Q: What is the target, and where does the binder sit?

A: It is a Bacillota protein containing a phosphotransferase system EIIB type 2/3 domain, and the sequence may cover only that domain. The binder, an antibody Fv, sits on a site made mostly of loops and helices, mixing hydrophobic, polar and acidic residues.

Q: Here are the sequences.

Target: MQSKRKILVICALGYATSTMIKKTIEDFLKEKGISGWKVDAVGLNMSEGPVKDAAVIVSSLELNPKDYAVPIVNGISLISGINKEGALKEILELVQKAEAANG

Starting Fv: VH: EVQLLESGGGLVQPGGSLRLSCAASGFTFSDSDFSWVRQAPGKGLEWVSSIYSYDGDTYYADSVKGRFTISRDNSKNTLYLQMNSLRAEDTAVYYCARSSHDELGELLGMDVWGQGTTVTVSS VL: QAVLTQPASLSASPGASASLTCTLRSGISVPFNFIYWYQQKPGSPPQYLLRYLSDTDKQQGSGVPSRFSGSKDASANAGILLISGLQSEDEADYYCMIHDGYGRVFGGGTKLTVL

Structure prediction before any mutation:
Amino acid sequence: MQSKRKILVICALGYATSTMIKKTIEDFLKEKGISGWKVDAVGLNMSEGPVKDAAVIVSSLELNPKDYAVPIVNGISLISGINKEGALKEILELVQKAEAANG
Amino acid sequence: EVQLLESGGGLVQPGGSLRLSCAASGFTFSDSDFSWVRQAPGKGLEWVSSIYSYDGDTYYADSVKGRFTISRDNSKNTLYLQMNSLRAEDTAVYYCARSSHDELGELLGMDVWGQGTTVTVSS
Amino acid sequence: QAVLTQPASLSASPGASASLTCTLRSGISVPFNFIYWYQQKPGSPPQYLLRYLSDTDKQQGSGVPSRFSGSKDASANAGILLISGLQSEDEADYYCMIHDGYGRVFGGGTKLTVL
């Protein structure tokens, strides 16, 4: 099965907060030498379709995991800086898992 | 004290134009998002237009698109609604409303409303 | 088909609770939307009450009593405003709202009468 190489950032309307999270993740992947991943930001009300193509969700919102088929990482940590490295490590682990599965 | 005050309403014939103003005070105008919301006599609320502070983008209800223009002048702390090609169905009380953001930049509700200005479109 | 449907009216007694529904049309899913609620008394502008996404992501408007709360009924594809301990001043029109893209859409409103 072809890997969904997309990280989807979900915030209220997909403006300032989601742009900061997206940039933080993009910079992190570049620092780790990881390519071939798309990082998209979207508002919650426009996320239902895009979610279907995502391998990882990163969100500033308290999303209900039961509504999603993929892991959700806490995006507030990337804005606040509190436990930022923990959130980035979780993203890295999920990205590496997806890459290993496709080989 | 946080306040919004609309002005510029009045009686106008179909096809005419009006410009509404919304004077803001008591908060940082440039950091806020703004909307115009209208209410026809005896009817519910109808969103008209919004302007977002982050990128200045504007959005319009289909019923007014191409006829109305929302704008802001940060130097005067004033929001505007230019209304052209007015129709009878545009008759309403027009409210301006502010949405603020939380500490993390997430959008909050329209938490400040003006008292409204009345627009009547009639022959 | 209306984007948001609210019952036109509801009556309840002082001290009781009122449950106001806001049903999203087919194709718009309640889990993917913040539900915003506004109160409007006759002759006054609307006032923001609260927004609700989930029990852990909700926000009460400034000065809004805790007896106003939000929830969702996923099986009905609806947002809910619960008003407990009804008081006579709660008699008002209540509007729900969601974002539609970058725009906004209001429900038709519910007139709450406290008898």
């Amino acid at each position: 099965m072809q890997s969904k190489r997309k990280i989807l950032v979900i915030c209220a309307l997909g403006y300032a907060t989601s742009t900061m999270i997206k940039k933080t993740i993009e910079d992190f992947l570049k620092e780790k030498g990881i390519s071939g991943w798309k990082v998209d930001a979207v508002g919650l009300n426009m996320s239902e379709g895009p979610v279907k193509d995502a391998a990882v969700i990163v969100s500033s919102l308290e999303l209900n995991p039961k509504d999603y088929a993929v892991p959700i990482v806490n995006g507030i940590s990337l804005i606040s800086g509190i436990n930022k490295e923990g959130a980035l490590k979780e993203i890295l682990e999920l990205v590496q898992k997806a890459e290993a599965a496709n080989g | 004290e946080v306040q919004l005050l609309e002005s510029g309403g009045g009686l106008v014939q179909p096809g005419g134009s009006l410009r509404l103003s919304c004077a803001a005070s008591g908060f940082t105008f440039s950091d806020s998002d703004f909307s115009w919301v209208r209410q026809a006599p005896g009817k519910g609320l109808e969103w008209v237009s919004s302007i977002y502070s982050y990128d200045g983008d504007t959005y319009y209800a289909d019923s007014v698109k191409g006829r109305f223009t929302i704008s802001r002048d940060n130097s005067k702390n004033t929001l505007y609604l230019q209304m052209n090609s007015l129709r009878a169905e545009d008759t309403a009380v027009y409210y301006c409303a502010r949405s603020s953001h939380d500490e993390l930049g997430e959008l909050l509700g329209m938490d400040v409303w003006g008292q409204g200005t009345t627009v009547t479109v009639s022959s | 088909q209306a984007v948001l449907t609210q019952p036109a009216s509801l009556s309840a007694s002082p001290g009781a609770s009122a449950s106001l529904t806001c049903t999203l049309r087919s194709g718009i899913s309640v889990p993917f939307n913040f539900i915003y609620w506004y109160q409007q008394k006759p002759g006054s502008p609307p006032q923001y009450l609260l927004r609700y996404l989930s029990d852990t992501d909700k926000q009460q408007g400034s000065g809004v009593p805790s007896r106003f709360s939000g929830s969702k009924d996923a099986s009905a594809n609806a947002g809910i405003l619960l008003i407990s301990g009804l008081q006579s001043e709660d008699e008002a029109d209540y509007y729900c709202m969601i974002h539609d893209g970058y725009g906004r859409v209001f429900g038709g409103g519910t007139k709450l009468t406290v008898l």

How should I read the results?

A: All structures and outcomes are computed predictions, untested by experiment. Numbering runs sequentially along each chain. Binder residues are marked VH or VL, and each mutant is compared with the parent sequence, the best design so far.

Q: What does VL S29I do?

A: The serine, in CDR-L1, hydrogen bonds to target E48. The mutant ranks far worse and cannot be placed reliably on the target. Isoleucine removes the hydroxyl and adds branched bulk, probably a poor match for a carboxylate.

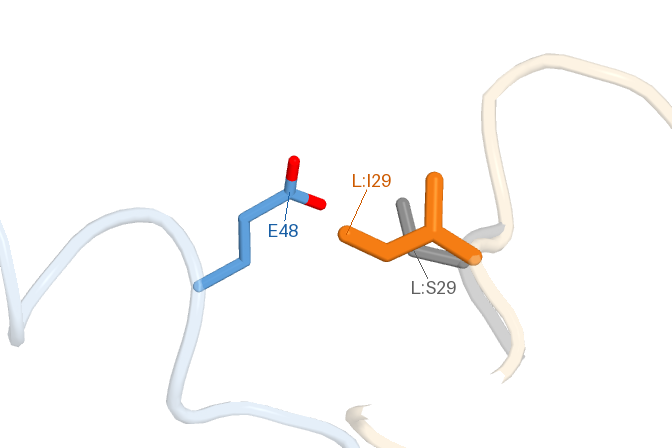
VL S29I is shown beside target E48, with the old side chain gray, the new one orange and the target blue. Only one of the repeated predictions is pictured each time, with dashes for its possible hydrogen bonds; the discussion ignores those that don't recur across predictions.

Q: And VH E106A?

A: This CDR-H3 glutamate hydrogen bonds to target S60 and the A12 backbone, and rests against T17. Predicted affinity is much lower, with no dependable binding geometry. Alanine can make neither side-chain bond, suggesting that the glutamate is an anchor.

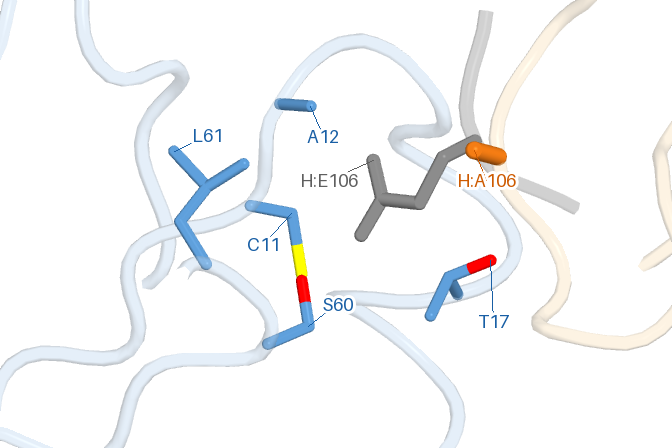
VH E106A appears among target C11, A12, T17, S60 and L61.

Q: What about VL G101A/Y102R, in CDR-L3?

A: The glycine backbone bonds to target N45, and the tyrosine lies against M46. The pair ranks worse, and its placement is uncertain. The added methyl may strain the loop, or arginine may suit methionine poorly, but the effects cannot be separated.

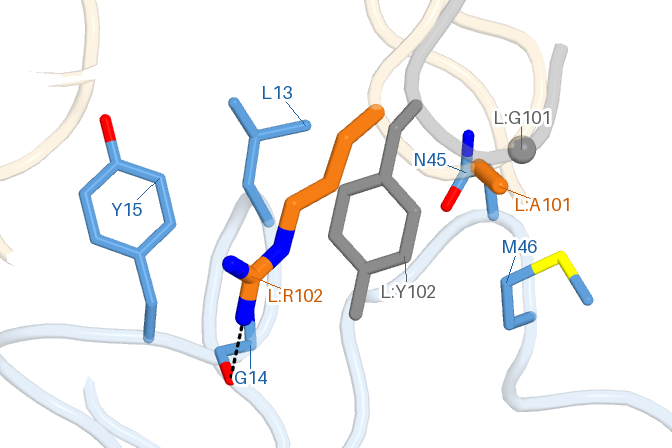
VL G101A/Y102R is drawn with target L13, Y15, N45 and M46.

Q: How does VH D55G with VL P31A fare?

A: The aspartate only grazes target Y15, as the proline does L44 and D67. The ranking is essentially unchanged, so the parent sequence stays. The glycine has no stable contact, and the alanine still brushes D67. VL Y102 gains contact with target L13 while VL S29 loses its bond to E48, changes that may offset each other.

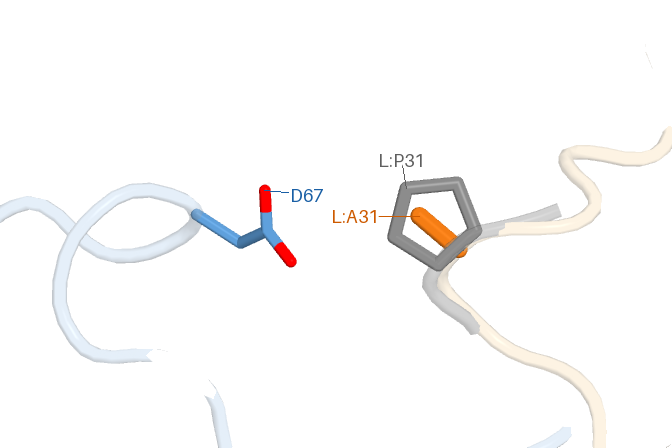
VL P31A is shown near target D67.

Q: What happens with VL F32N?

A: This CDR-L1 phenylalanine sits against target E48 and Y68. The mutation is predicted to weaken binding greatly, and no convincing complex emerges. A small amide probably cannot replace the ring's broad packing surface.

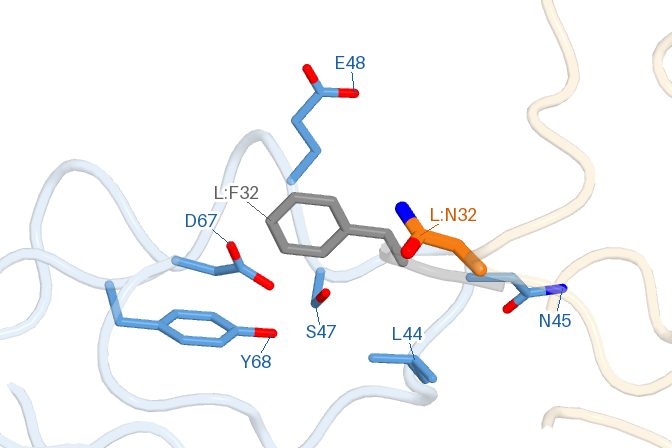
VL F32N appears with target L44, N45, E48 and Y68.

Q: And VH Y59L?

A: The tyrosine, in CDR-H2, has no consistent target contact in the parent sequence. The predicted effect is neutral, and the mutation is not kept. Leucine finds no partner either. VH E106 loses contact with target T17, and VL D57 its bond to E62, at no evident cost.

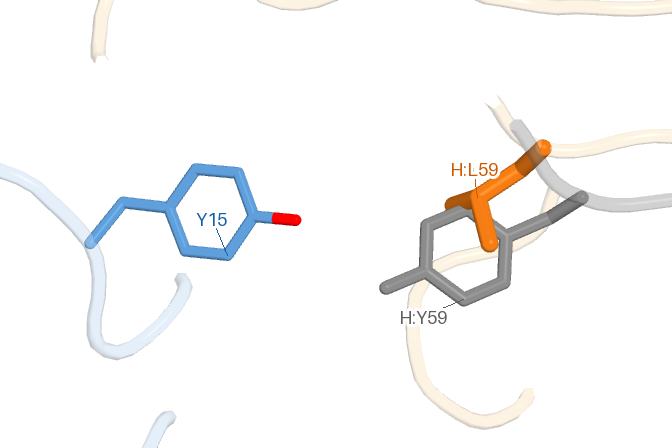
VH Y59L is drawn beside target Y15.

Q: What does VL F32Y give?

A: It adds a hydroxyl to the ring that meets target E48 and Y68. This is computed to be strongly unfavorable, leaving the binding geometry unresolved. The site may have no room for the hydroxyl, or no partner for it once buried.

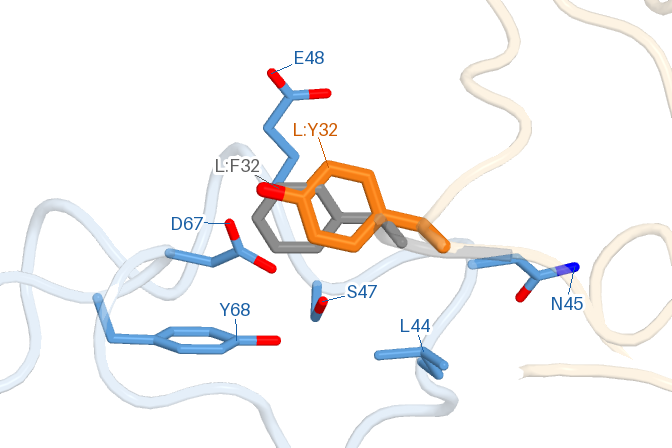
VL F32Y is shown with target E48, D67 and Y68.

Q: How about VL H99V?

A: The CDR-L3 histidine touches target L13 and bonds through its backbone to N45. The mutant ranks far worse, with no trustworthy placement. Valine keeps the backbone atoms, but its short, branched side chain may lose the packing or reshape the loop.

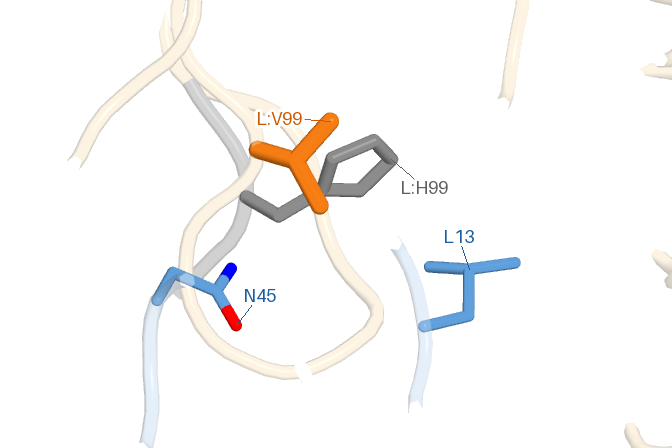
VL H99V appears with target L13 and N45.

Q: What comes of VH L104F?

A: The CDR-H3 leucine contacts target I76, and its backbone bonds to T17. Predicted affinity is higher, and the mutant becomes the parent sequence. Phenylalanine keeps both interactions, while VL F32 gains contact with target V51 and VL Y102 with L13. The larger ring plausibly covers the hydrophobic helix surface more fully.

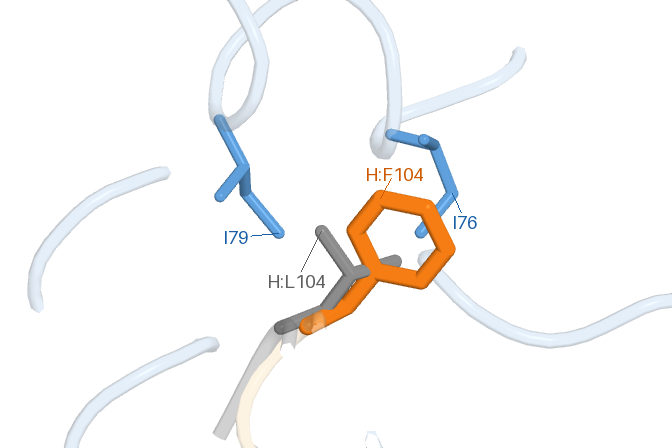
VH L104F is drawn with target I76 and I79.

Q: And VL D57Y, in CDR-L2?

A: The aspartate lies against target E62 and bonds to its backbone. The mutant ranks better and is carried forward. Tyrosine gives up that bond but touches both L61 and E62, and probably suits this spot by adding nonpolar surface and removing a negative charge beside a glutamate. Elsewhere, VL P31, F32 and L53 lose contact with target D67, V51 and L61, respectively.

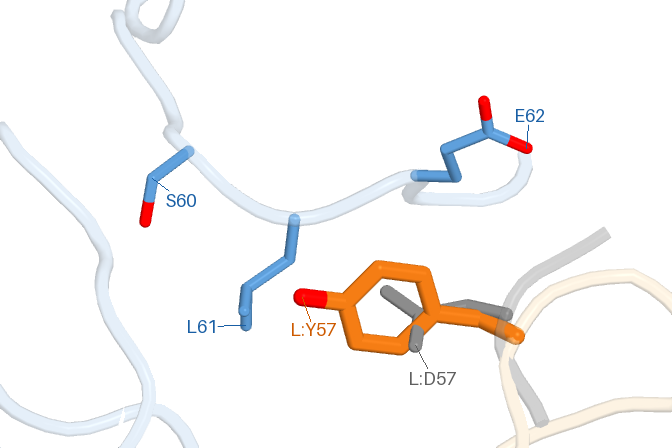
VL D57Y is shown alongside target S60, L61 and E62.

Q: What does VH L108Y do?

A: This CDR-H3 leucine makes no lasting contact with the target. The predicted effect is negative. Tyrosine makes none either, but VH G105 loses its backbone bond to target T17 while VH D55 gains a bond to Y15. The added bulk may act indirectly by shifting CDR-H3.

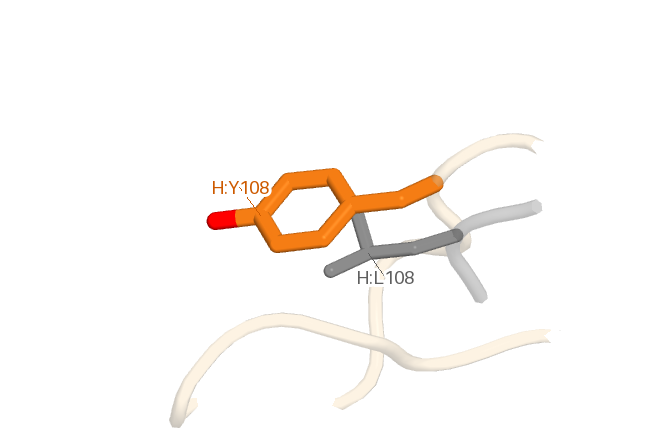
VH L108Y is shown with no target residue near enough to draw.

Q: How does VL F32N/Y57L compare?

A: The phenylalanine meets target E48 and Y68, and the tyrosine L61 and E62. Together the mutations are predicted to weaken binding. Leucine keeps the tyrosine's partners, whereas asparagine moves to L44 and a backbone bond with N45. VL S29 and G101 lose their hydrogen bonds, and VL F34 its contact with target L44. Given its earlier result alone, VL F32N is the likelier cause.

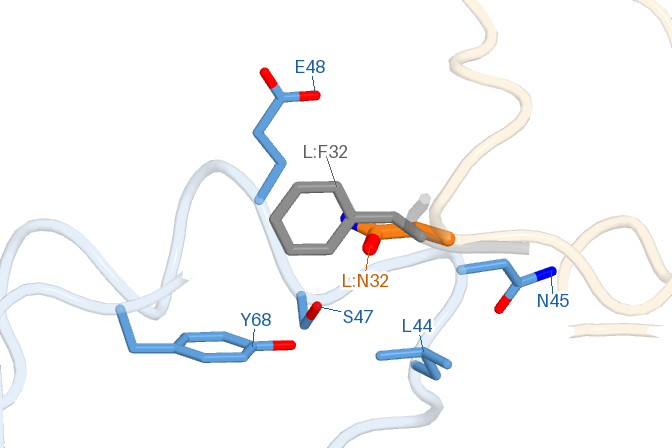
VL F32N appears near target L44, N45, E48 and Y68.

Q: What about VL F32H?

A: It replaces the same ring against target E48 and Y68, and ranks far worse. Histidine settles on L44 and N45, with a backbone bond to the latter. VH E106 and VL N33 gain hydrogen bonds, but VH Y52 loses packing against target L13, and VH E106 against C11 and S60. The polar ring seems to rearrange the interface in a way the new bonds cannot repay.

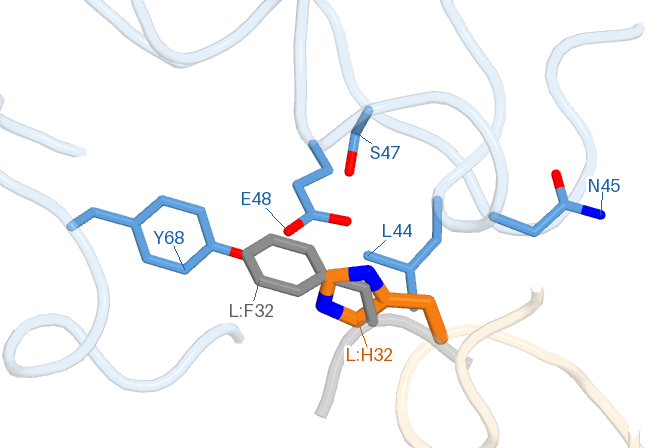
VL F32H is drawn among target L44, N45, E48 and Y68.

Q: And VL S54T?

A: This CDR-L2 serine bonds to the target E62 backbone in the starting design, but has no stable contact in the current parent sequence. The mutation is computed to be favorable and is kept. Threonine only skims E62 and N64, while VH F104 gains contact with target I79 and VL L53 regains L61. Its methyl may steady the loop, though its own contacts explain little.

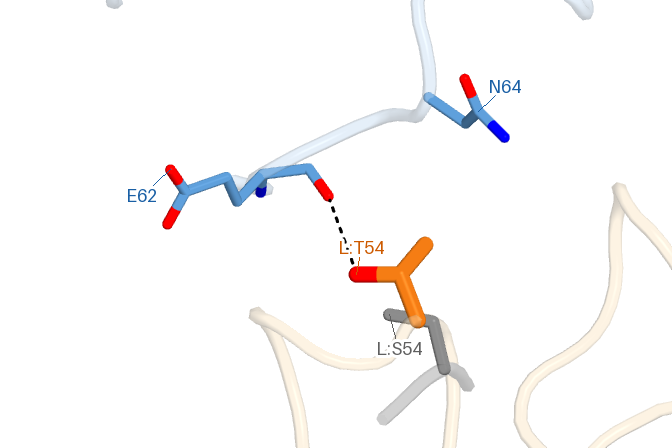
VL S54T is shown beside target E62 and N64.

Q: What happens with VL N33D?

A: The CDR-L1 asparagine lightly touches target L44 and N45. Predicted affinity is far lower, and the complex has no reliable arrangement. Such faint contacts do not explain this, but a new negative charge may be costly near an acidic site.

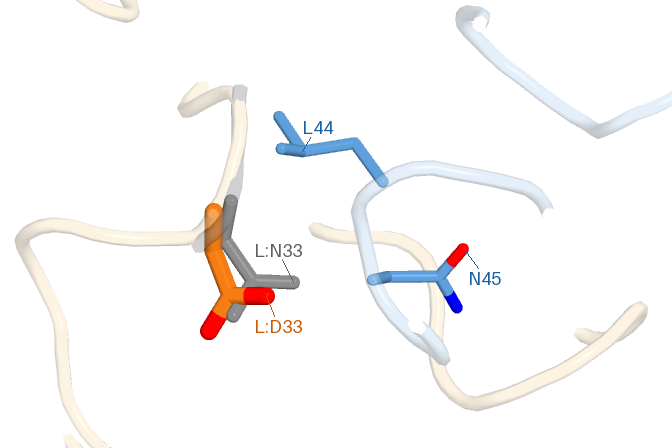
VL N33D is laid onto the earlier design's pose beside target L44 and N45.

Q: What about VH D57K with VL D100R?

A: The VH aspartate grazes target Y15, and the VL aspartate N45. The pair is predicted to strengthen binding and joins the parent sequence. Lysine has no persistent contact and arginine merely brushes N45, so direct contacts offer no explanation. Trading two acids for two bases may complement the site's negative charge, but neither mutation can be credited alone.

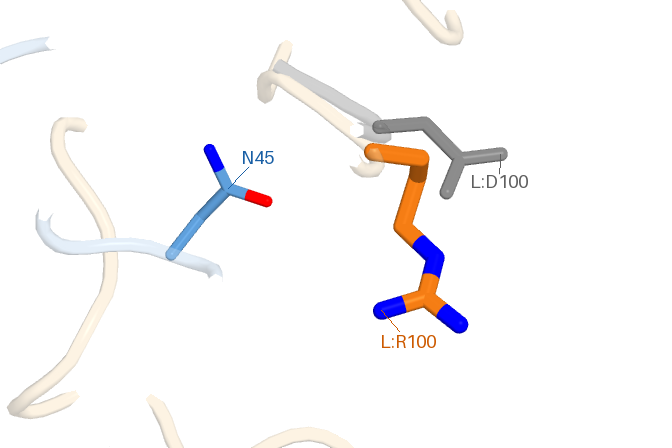
VL D100R appears next to target N45.

Q: Which design ranks best overall?

A: The one carrying VH D57K/L104F and VL S54T/D57Y/D100R. It ranks far better than the start, with a confidently predicted interface. In this complex, VL T54 and T56 hydrogen bond to target E62, and VH Y59 to Y15.

Final Fv: VH: EVQLLESGGGLVQPGGSLRLSCAASGFTFSDSDFSWVRQAPGKGLEWVSSIYSYDGKTYYADSVKGRFTISRDNSKNTLYLQMNSLRAEDTAVYYCARSSHDEFGELLGMDVWGQGTTVTVSS VL: QAVLTQPASLSASPGASASLTCTLRSGISVPFNFIYWYQQKPGSPPQYLLRYLTDTYKQQGSGVPSRFSGSKDASANAGILLISGLQSEDEADYYCMIHRGYGRVFGGGTKLTVL

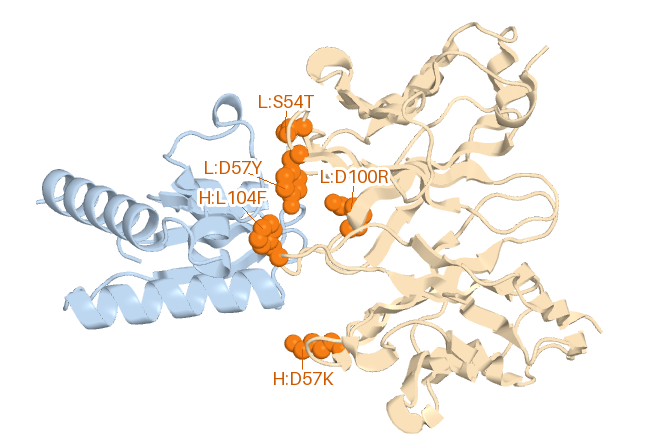
The whole final complex shows the target in pale blue and the binder in pale orange, with side chains that differ from the start as orange spheres.

Q: So what does this target want from a binder?

A: In VH, the predictions favor glutamate at 106, bonding to target A12 and S60, and phenylalanine at 104, covering I76 and I79. VH Y52, Y54 and L107 line the target's L13 to A16 stretch, though no mutant probes them.

In VL, they favor phenylalanine at 32 against target E48 and Y68, serine at 29 bonding to E48, histidine at 99 on L13, and the G101 and Y102 pair along N45 and M46. Near target L61 and E62, they prefer tyrosine at VL 57 and threonine at VL 54. At the rim, basic residues at VH 57 and VL 100, taken together, are favored over acids.

The predictions argue against making VL 32 more polar, even by one hydroxyl, and against nonpolar replacements for VH E106 or VL S29. They also disfavor an acid at VL 33 and tyrosine at VH 108, even though those positions have little direct contact with the target.